A minibinder against a bacterial DUF3820 family protein

We began with a helical minibinder of 63 residues, sitting with its first and third helices against a bacterial DUF3820 family protein. All the structures and outcomes here were inferred by computation, and none was measured.

Target: MATKLLMISFQPQQLKKLATMKMPFGKYAGRVLVDLPEPYVCWFEKKGFPAGELGELMRTLYEIKVNGLEYLLQPLREPPQKPASQRSGKP

Starting design: NPPFITEREEDNEVKFIRAMTGGKYSEAEARRYFRRTLRRMRRRGERPDAFDVAEEVLDILMP

Predicted starting complex, target first:
Amino acid sequence: MATKLLMISFQPQQLKKLATMKMPFGKYAGRVLVDLPEPYVCWFEKKGFPAGELGELMRTLYEIKVNGLEYLLQPLREPPQKPASQRSGKP
Amino acid sequence: NPPFITEREEDNEVKFIRAMTGGKYSEAEARRYFRRTLRRMRRRGERPDAFDVAEEVLDILMP
Repeated sequence: MATKLLMISFQPQQLKKLATMKMPFGKYAGRVLVDLPEPYVCWFEKKGFPAGELGELMRTLYEIKVNGLEYLLQPLREPPQKPASQRSGKP
Repeated sequence: NPPFITEREEDNEVKFIRAMTGGKYSEAEARRYFRRTLRRMRRRGERPDAFDVAEEVLDILMP
């Protein structure tokens, strides 16, 4: 039990990928995984997560969201991206 | 009234269907299920978005 409570102790590599990797398919293709709406992630939990690394990441994301742990991902996110032309005096 | 599902939206949902079904269906098969389901939903008077169509396809393929 005590060592399996470390399942709440998320692996740093997974957390970094959740904060940077983009959804490869579906309604929110291109959105960073952590920004997937909770109802959408819950849909996968009910229906089943895809196989492979993406499915593992989405299972971890589900646990983060239902436990209110999204704050763990904030320091790992890339800063908000502004297009290079924004505020650059583009012609 | 023309459909409002773009080619990009359809492609993303075809990938989604294939991912959820473990690659059991080819791209062409998944796209065929998507398009047939969309047409059926529209004939029922519905105006589904691309996810609505994919969800119904998955209900058929993963009951």

The binder's first helix lay along the target's loop around Phe25, Gly26 and Lys27, and reached the helical residues Trp43, Phe44 and Lys47. Its third helix met the target's Lys27, Tyr40, Trp43 and Lys47. Each trial edited the working design, meaning the best one so far.

1. The first trial combined F51Q and E55W in the third helix. Phe51 had rested against the target's Lys27, Tyr40 and Trp43, and Glu55 had hydrogen-bonded to that tryptophan. The modelled interaction got far weaker, and the edits were dropped. No reliable pose emerged, perhaps because an aromatic contact and a hydrogen bond acceptor went together.

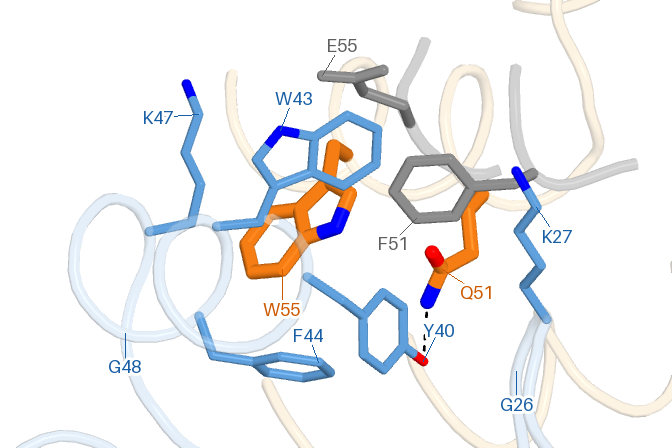
F51Q and E55W near target Lys27, Tyr40 and Trp43, with old side chains gray, new ones orange and target residues blue. Throughout, dashed lines are the polar contacts of just the one model drawn; a bond that most other predictions lack is treated as absent in the text.

2. N12V and E13Q fell in the first helix, where Asn12 had made a backbone-to-backbone hydrogen bond with target Gly26, and Glu13 had bonded to the backbone of target Lys27. Computed binding went down sharply, so neither stayed. The binder's placement became uncertain; valine, which suits helices poorly, may have disturbed the backbone pairing.

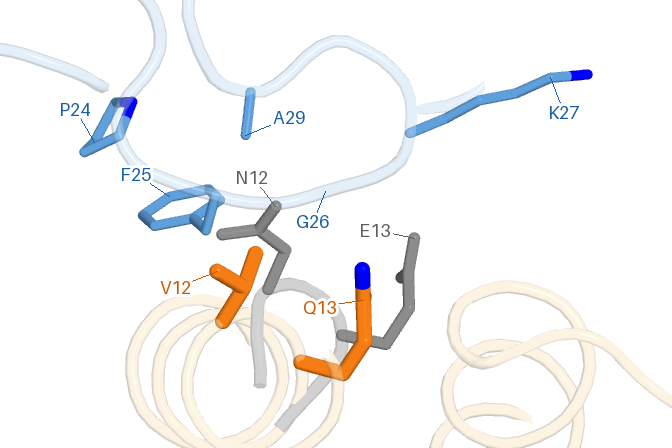
N12V and E13Q beside the target's Gly26, Lys27 and Ala29.

3. Next came M20W and F51M. Met20, in the first helix, had nestled among target Trp43, Phe44, Lys47 and Pro50, while Phe51 also touched Trp43. The predicted effect was strongly negative, and the pair was discarded. With no dependable pose, we could only suspect crowding by the new tryptophan or the loss of Phe51's ring.

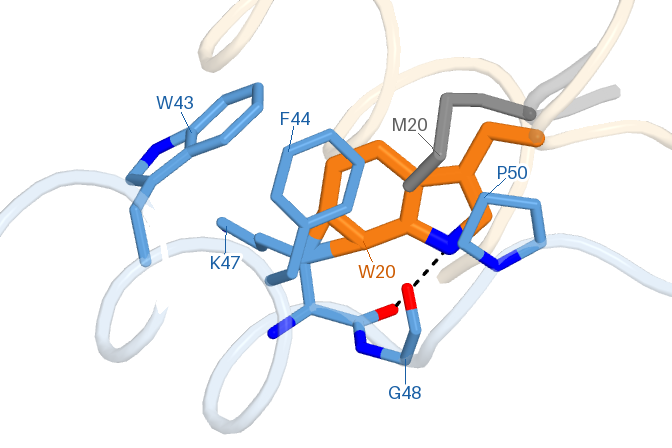
M20W among the target's Trp43, Phe44, Lys47 and Pro50.

4. F51V and D59E changed the ring beside target Tyr40 and the third-helix aspartate that formed a salt bridge with target Lys47. By the model, this variant was far less likely to bind, and it was set aside. Its contacts were unresolved. Since glutamate kept the charge, the small valine seemed the likelier cause.

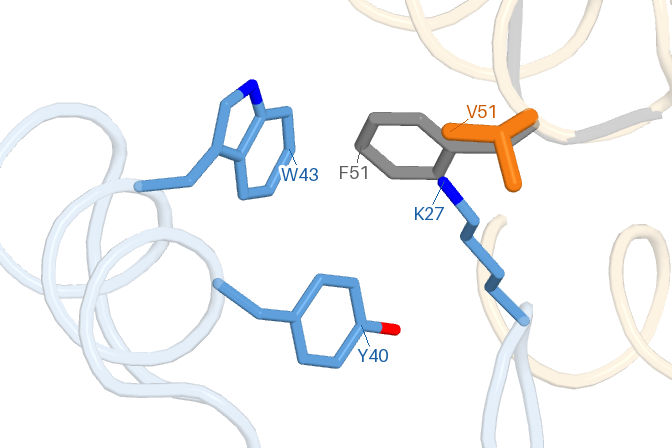
F51V laid onto the earlier design's pose, with target Lys27, Tyr40 and Trp43.

5. F51A and E55L replaced two binder residues that had both leaned on target Trp43. They were predicted to weaken binding greatly and were not kept. The binder found no settled position. Alanine presumably left the aromatic surface uncovered, and leucine's side chain could not accept a hydrogen bond.

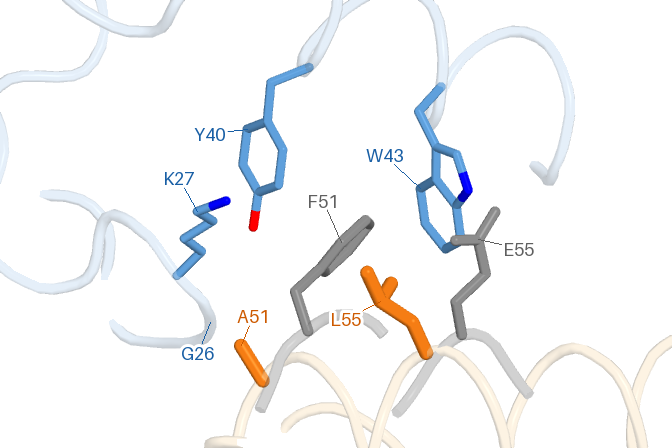
F51A and E55L facing target Lys27, Tyr40 and Trp43.

6. E55Y and D59E altered the acids that had engaged target Trp43 and Lys47, respectively. Computed binding fell steeply, leaving the working design unchanged. There was no trustworthy pose even with Phe51 intact, which suggested that the size or charge of these side chains mattered too.

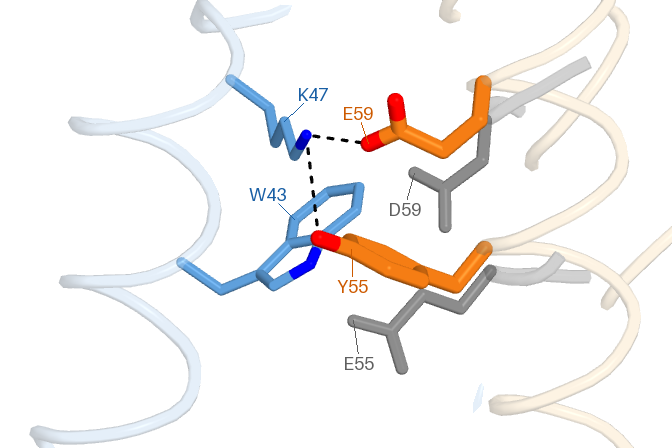
E55Y and D59E beside target Trp43 and Lys47.

7. A54S and E55D changed neighbours in the third helix. Ala54 had made no steady target contact, while Glu55 had bonded to target Trp43. The modelled interaction got stronger, and both edits entered the working design. Asp55 kept the hydrogen bond and added a salt bridge to target Lys47, although binder Met62 lost its hold on that lysine. Ser54 made no lasting contact. The new bridge may have helped, but an indirect effect of the serine was also possible.

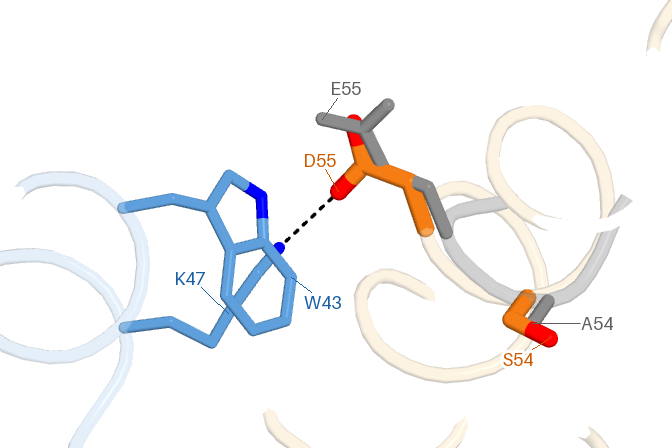
E55D and A54S with the target's Trp43 and Lys47.

8. M20W was then paired with D59Y. Met20 had been touching target Trp43, Phe44 and Pro50, and Asp59 had bridged to target Lys47. The predicted effect was heavily negative, and both were dropped. No clear pose remained, plausibly because tryptophan was too bulky and tyrosine offered the lysine no charge.

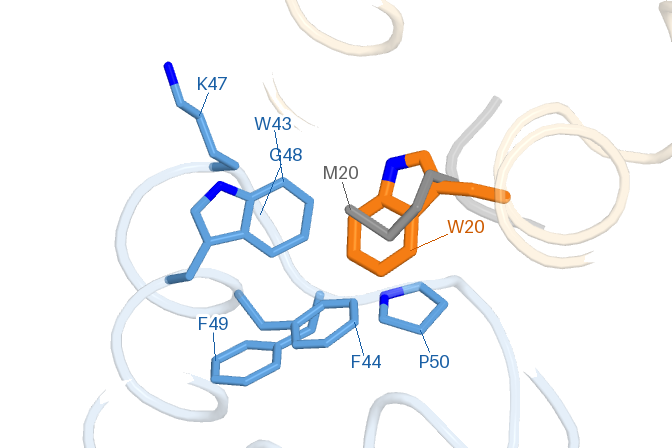
M20W near target Trp43, Phe44 and Pro50.

9. E13L and F51Y followed. Glu13 had bonded to the backbone of target Lys27, and Phe51 had contacted target Lys27, Tyr40, Trp43 and, in this design, Pro91. The modelled interaction became much weaker, so we kept neither. The new contacts could not be read. Leucine lacked a polar group for that bond, and tyrosine's hydroxyl may have fitted poorly.

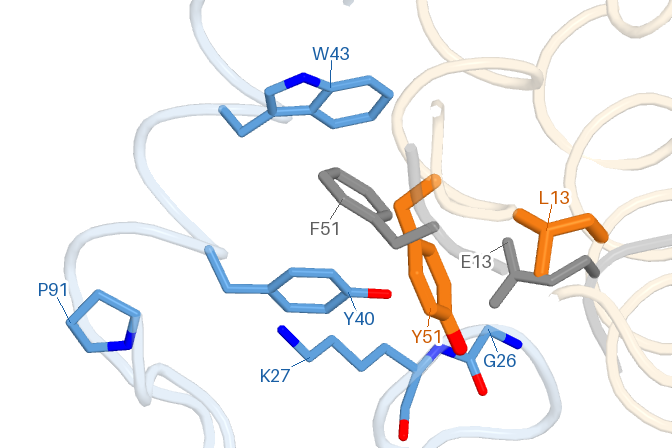
F51Y and E13L with target Lys27, Tyr40, Trp43 and Pro91.

10. E13Y and D55Q exchanged the acid lying against target Gly26 and Lys27 and the one engaging target Trp43 and Lys47. The model made this variant much less likely to bind, and it went no further. Its pose was uncertain, though losing negative charge near both lysines offered a possible explanation.

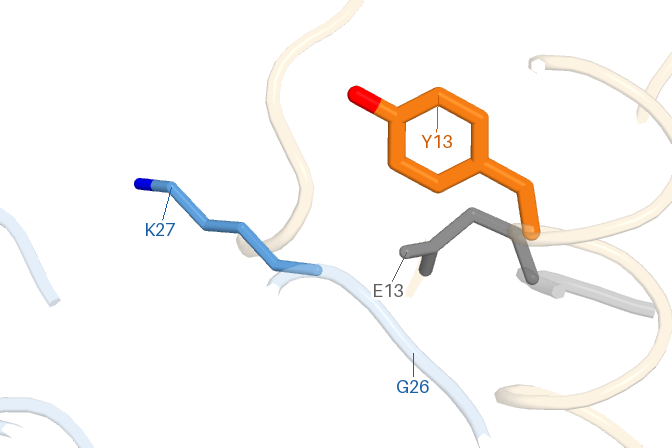
E13Y laid onto the earlier design's pose, beside target Gly26 and Lys27.

11. K15S and F16W sat in the first helix. Lys15 had only grazed target Pro24 and Phe25, whereas Phe16 had pressed against target Phe25, Gly26, Trp43 and Phe44. Computed binding went far down, and the pair was rejected. No convincing arrangement appeared; tryptophan may have been too large for the space among those rings.

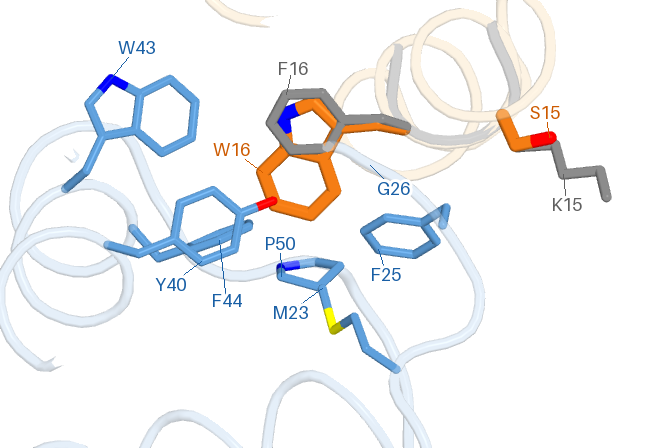
F16W and K15S laid onto the earlier design's pose, with target Phe25, Trp43 and Phe44.

12. F51N and D59Q put amides in place of the ring against target Tyr40 and Trp43 and the acid paired with target Lys47. This was predicted to weaken binding severely, and the working design stood. The binder could not be placed reliably, probably for want of the hydrophobic contact, the salt bridge or both.

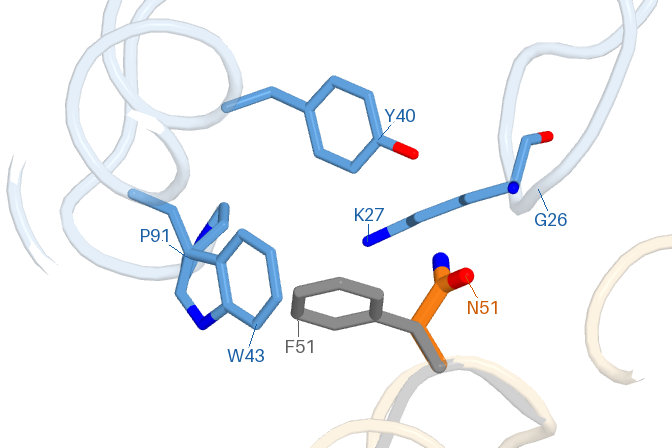
F51N laid onto the earlier design's pose, near target Lys27, Tyr40 and Trp43.

13. A19Y and M20L changed the first-helix alanine touching target Phe25 and the methionine against target Trp43, Phe44 and Pro50. The predicted effect was large and negative, so neither carried forward. The pose was unresolved. Tyrosine might have crowded the loop, or branched leucine might have lacked methionine's flexible reach.

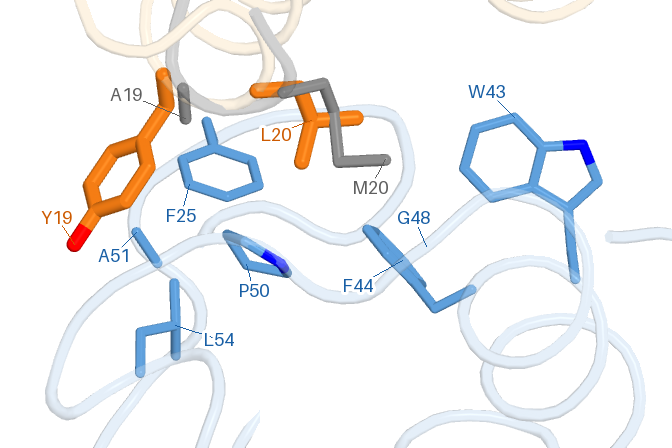
M20L and A19Y beside target Phe25, Trp43, Phe44 and Pro50.

14. E13D shortened the acid bonded to the backbone of target Lys27, while D55E restored glutamate where aspartate had engaged target Trp43 and Lys47. Computed binding went up, and this became the working design. Asp13 only brushed the loop, and Glu55 kept the hydrogen bond without the salt bridge. Binder Leu58 left target Trp43 but gained a backbone hydrogen bond to Lys47, which binder Met62 touched again. That rearrangement may have outweighed the losses, though the contacts gave no clear explanation.

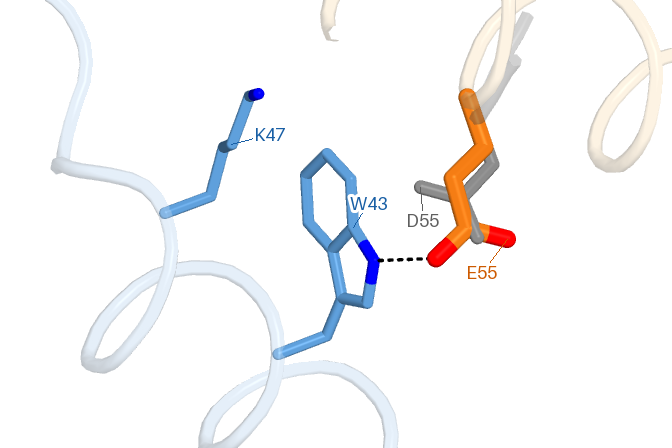
D55E beside the target's Trp43 and Lys47.

15. M20N and F51Y added polarity where Met20 had met target Trp43, Phe44, Lys47 and Pro50, and Phe51 had met target Lys27, Tyr40 and Trp43. The modelled interaction weakened drastically, and both were discarded. There was no dependable structure to inspect, but short, polar asparagine seemed ill suited to that largely hydrophobic patch, and the tyrosine may have contributed.

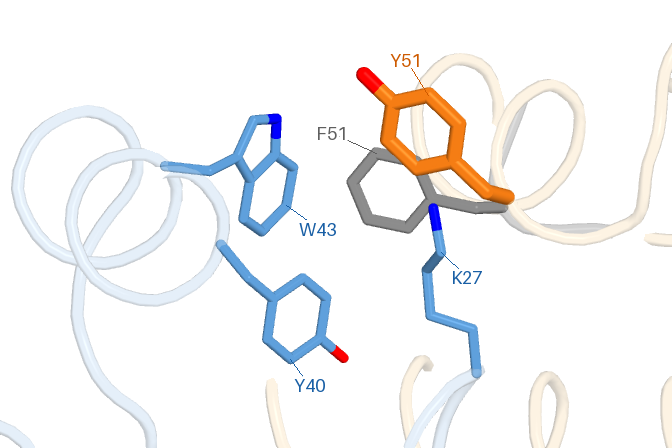
F51Y laid onto the earlier design's pose, facing target Lys27, Tyr40 and Trp43.

16. D13S and D59R replaced one aspartate in light contact with target Gly26 and Lys27, and another bridged to target Lys47. Binding became far less likely, by the model, and the edits were dropped. The binder's position was unclear, although arginine would be expected to repel the lysine that Asp59 had attracted.

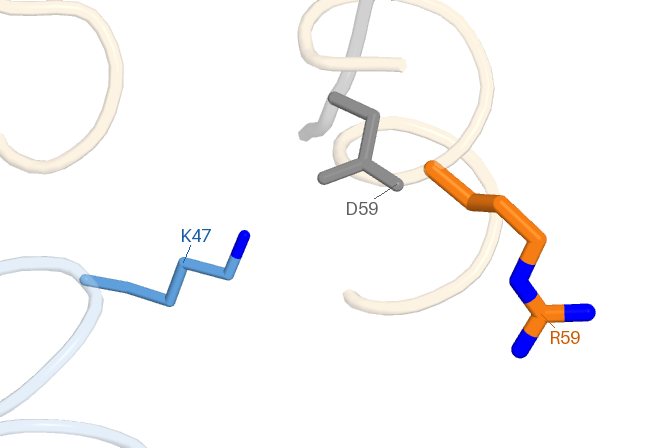
D59R next to the target's Lys47.

17. D13E and F16L changed the aspartate skimming the target's loop and the ring set among target Phe25, Gly26, Trp43 and Phe44. The predicted effect was positive, and both were kept. Glu13 regained its contact with target Gly26 and its bond to the Lys27 backbone. Leu16 touched target Phe25 and Phe44, and binder Leu58 returned to target Trp43. The restored bond, an easier fit for leucine or both could have accounted for the gain.

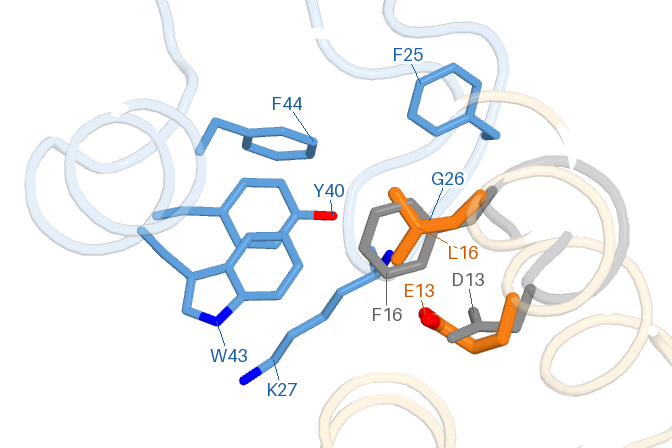
F16L and D13E with target Phe25, Gly26, Lys27, Trp43 and Phe44.

The design from trial 17 was the best overall, with a confidently modelled interface and far stronger predicted binding than the start. Because positions 13 and 55 had returned to glutamate, it differed only by F16L and A54S, neither of which was tried alone.

Final design: NPPFITEREEDNEVKLIRAMTGGKYSEAEARRYFRRTLRRMRRRGERPDAFDVSEEVLDILMP

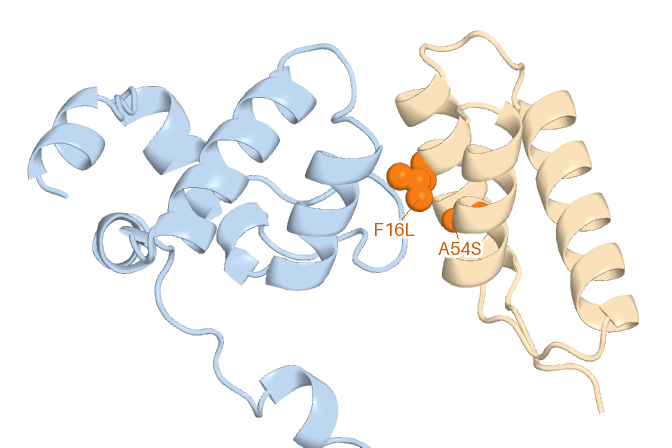
The whole final complex, with the target pale blue, the binder pale orange and side chains that differ from the start as orange spheres.

So what did this target want? The predictions favored hydrophobic side chains fitted to its aromatic patch: binder Leu16 against target Phe25 and Phe44, a small Ala19 against Phe25, a flexible Met20 against Trp43 and Phe44, and Phe51 against Tyr40 and Trp43. Around these they favored acids, with binder Glu13 at the target's Lys27 backbone, glutamate or aspartate at 55 for Trp43, and Asp59 for Lys47. Backbone hydrogen bonds from binder Asn12 to target Gly26, and from binder Leu58 and Met62 to target Lys47, completed the interface.

The predictions argued against bulkier rings at binder positions 16, 19 and 20, against removing the negative charge at 13 or 55, and against replacing Met20, Phe51 or Asp59, even with close relatives. Since every trial changed a pair of residues, each of these preferences remained an inference.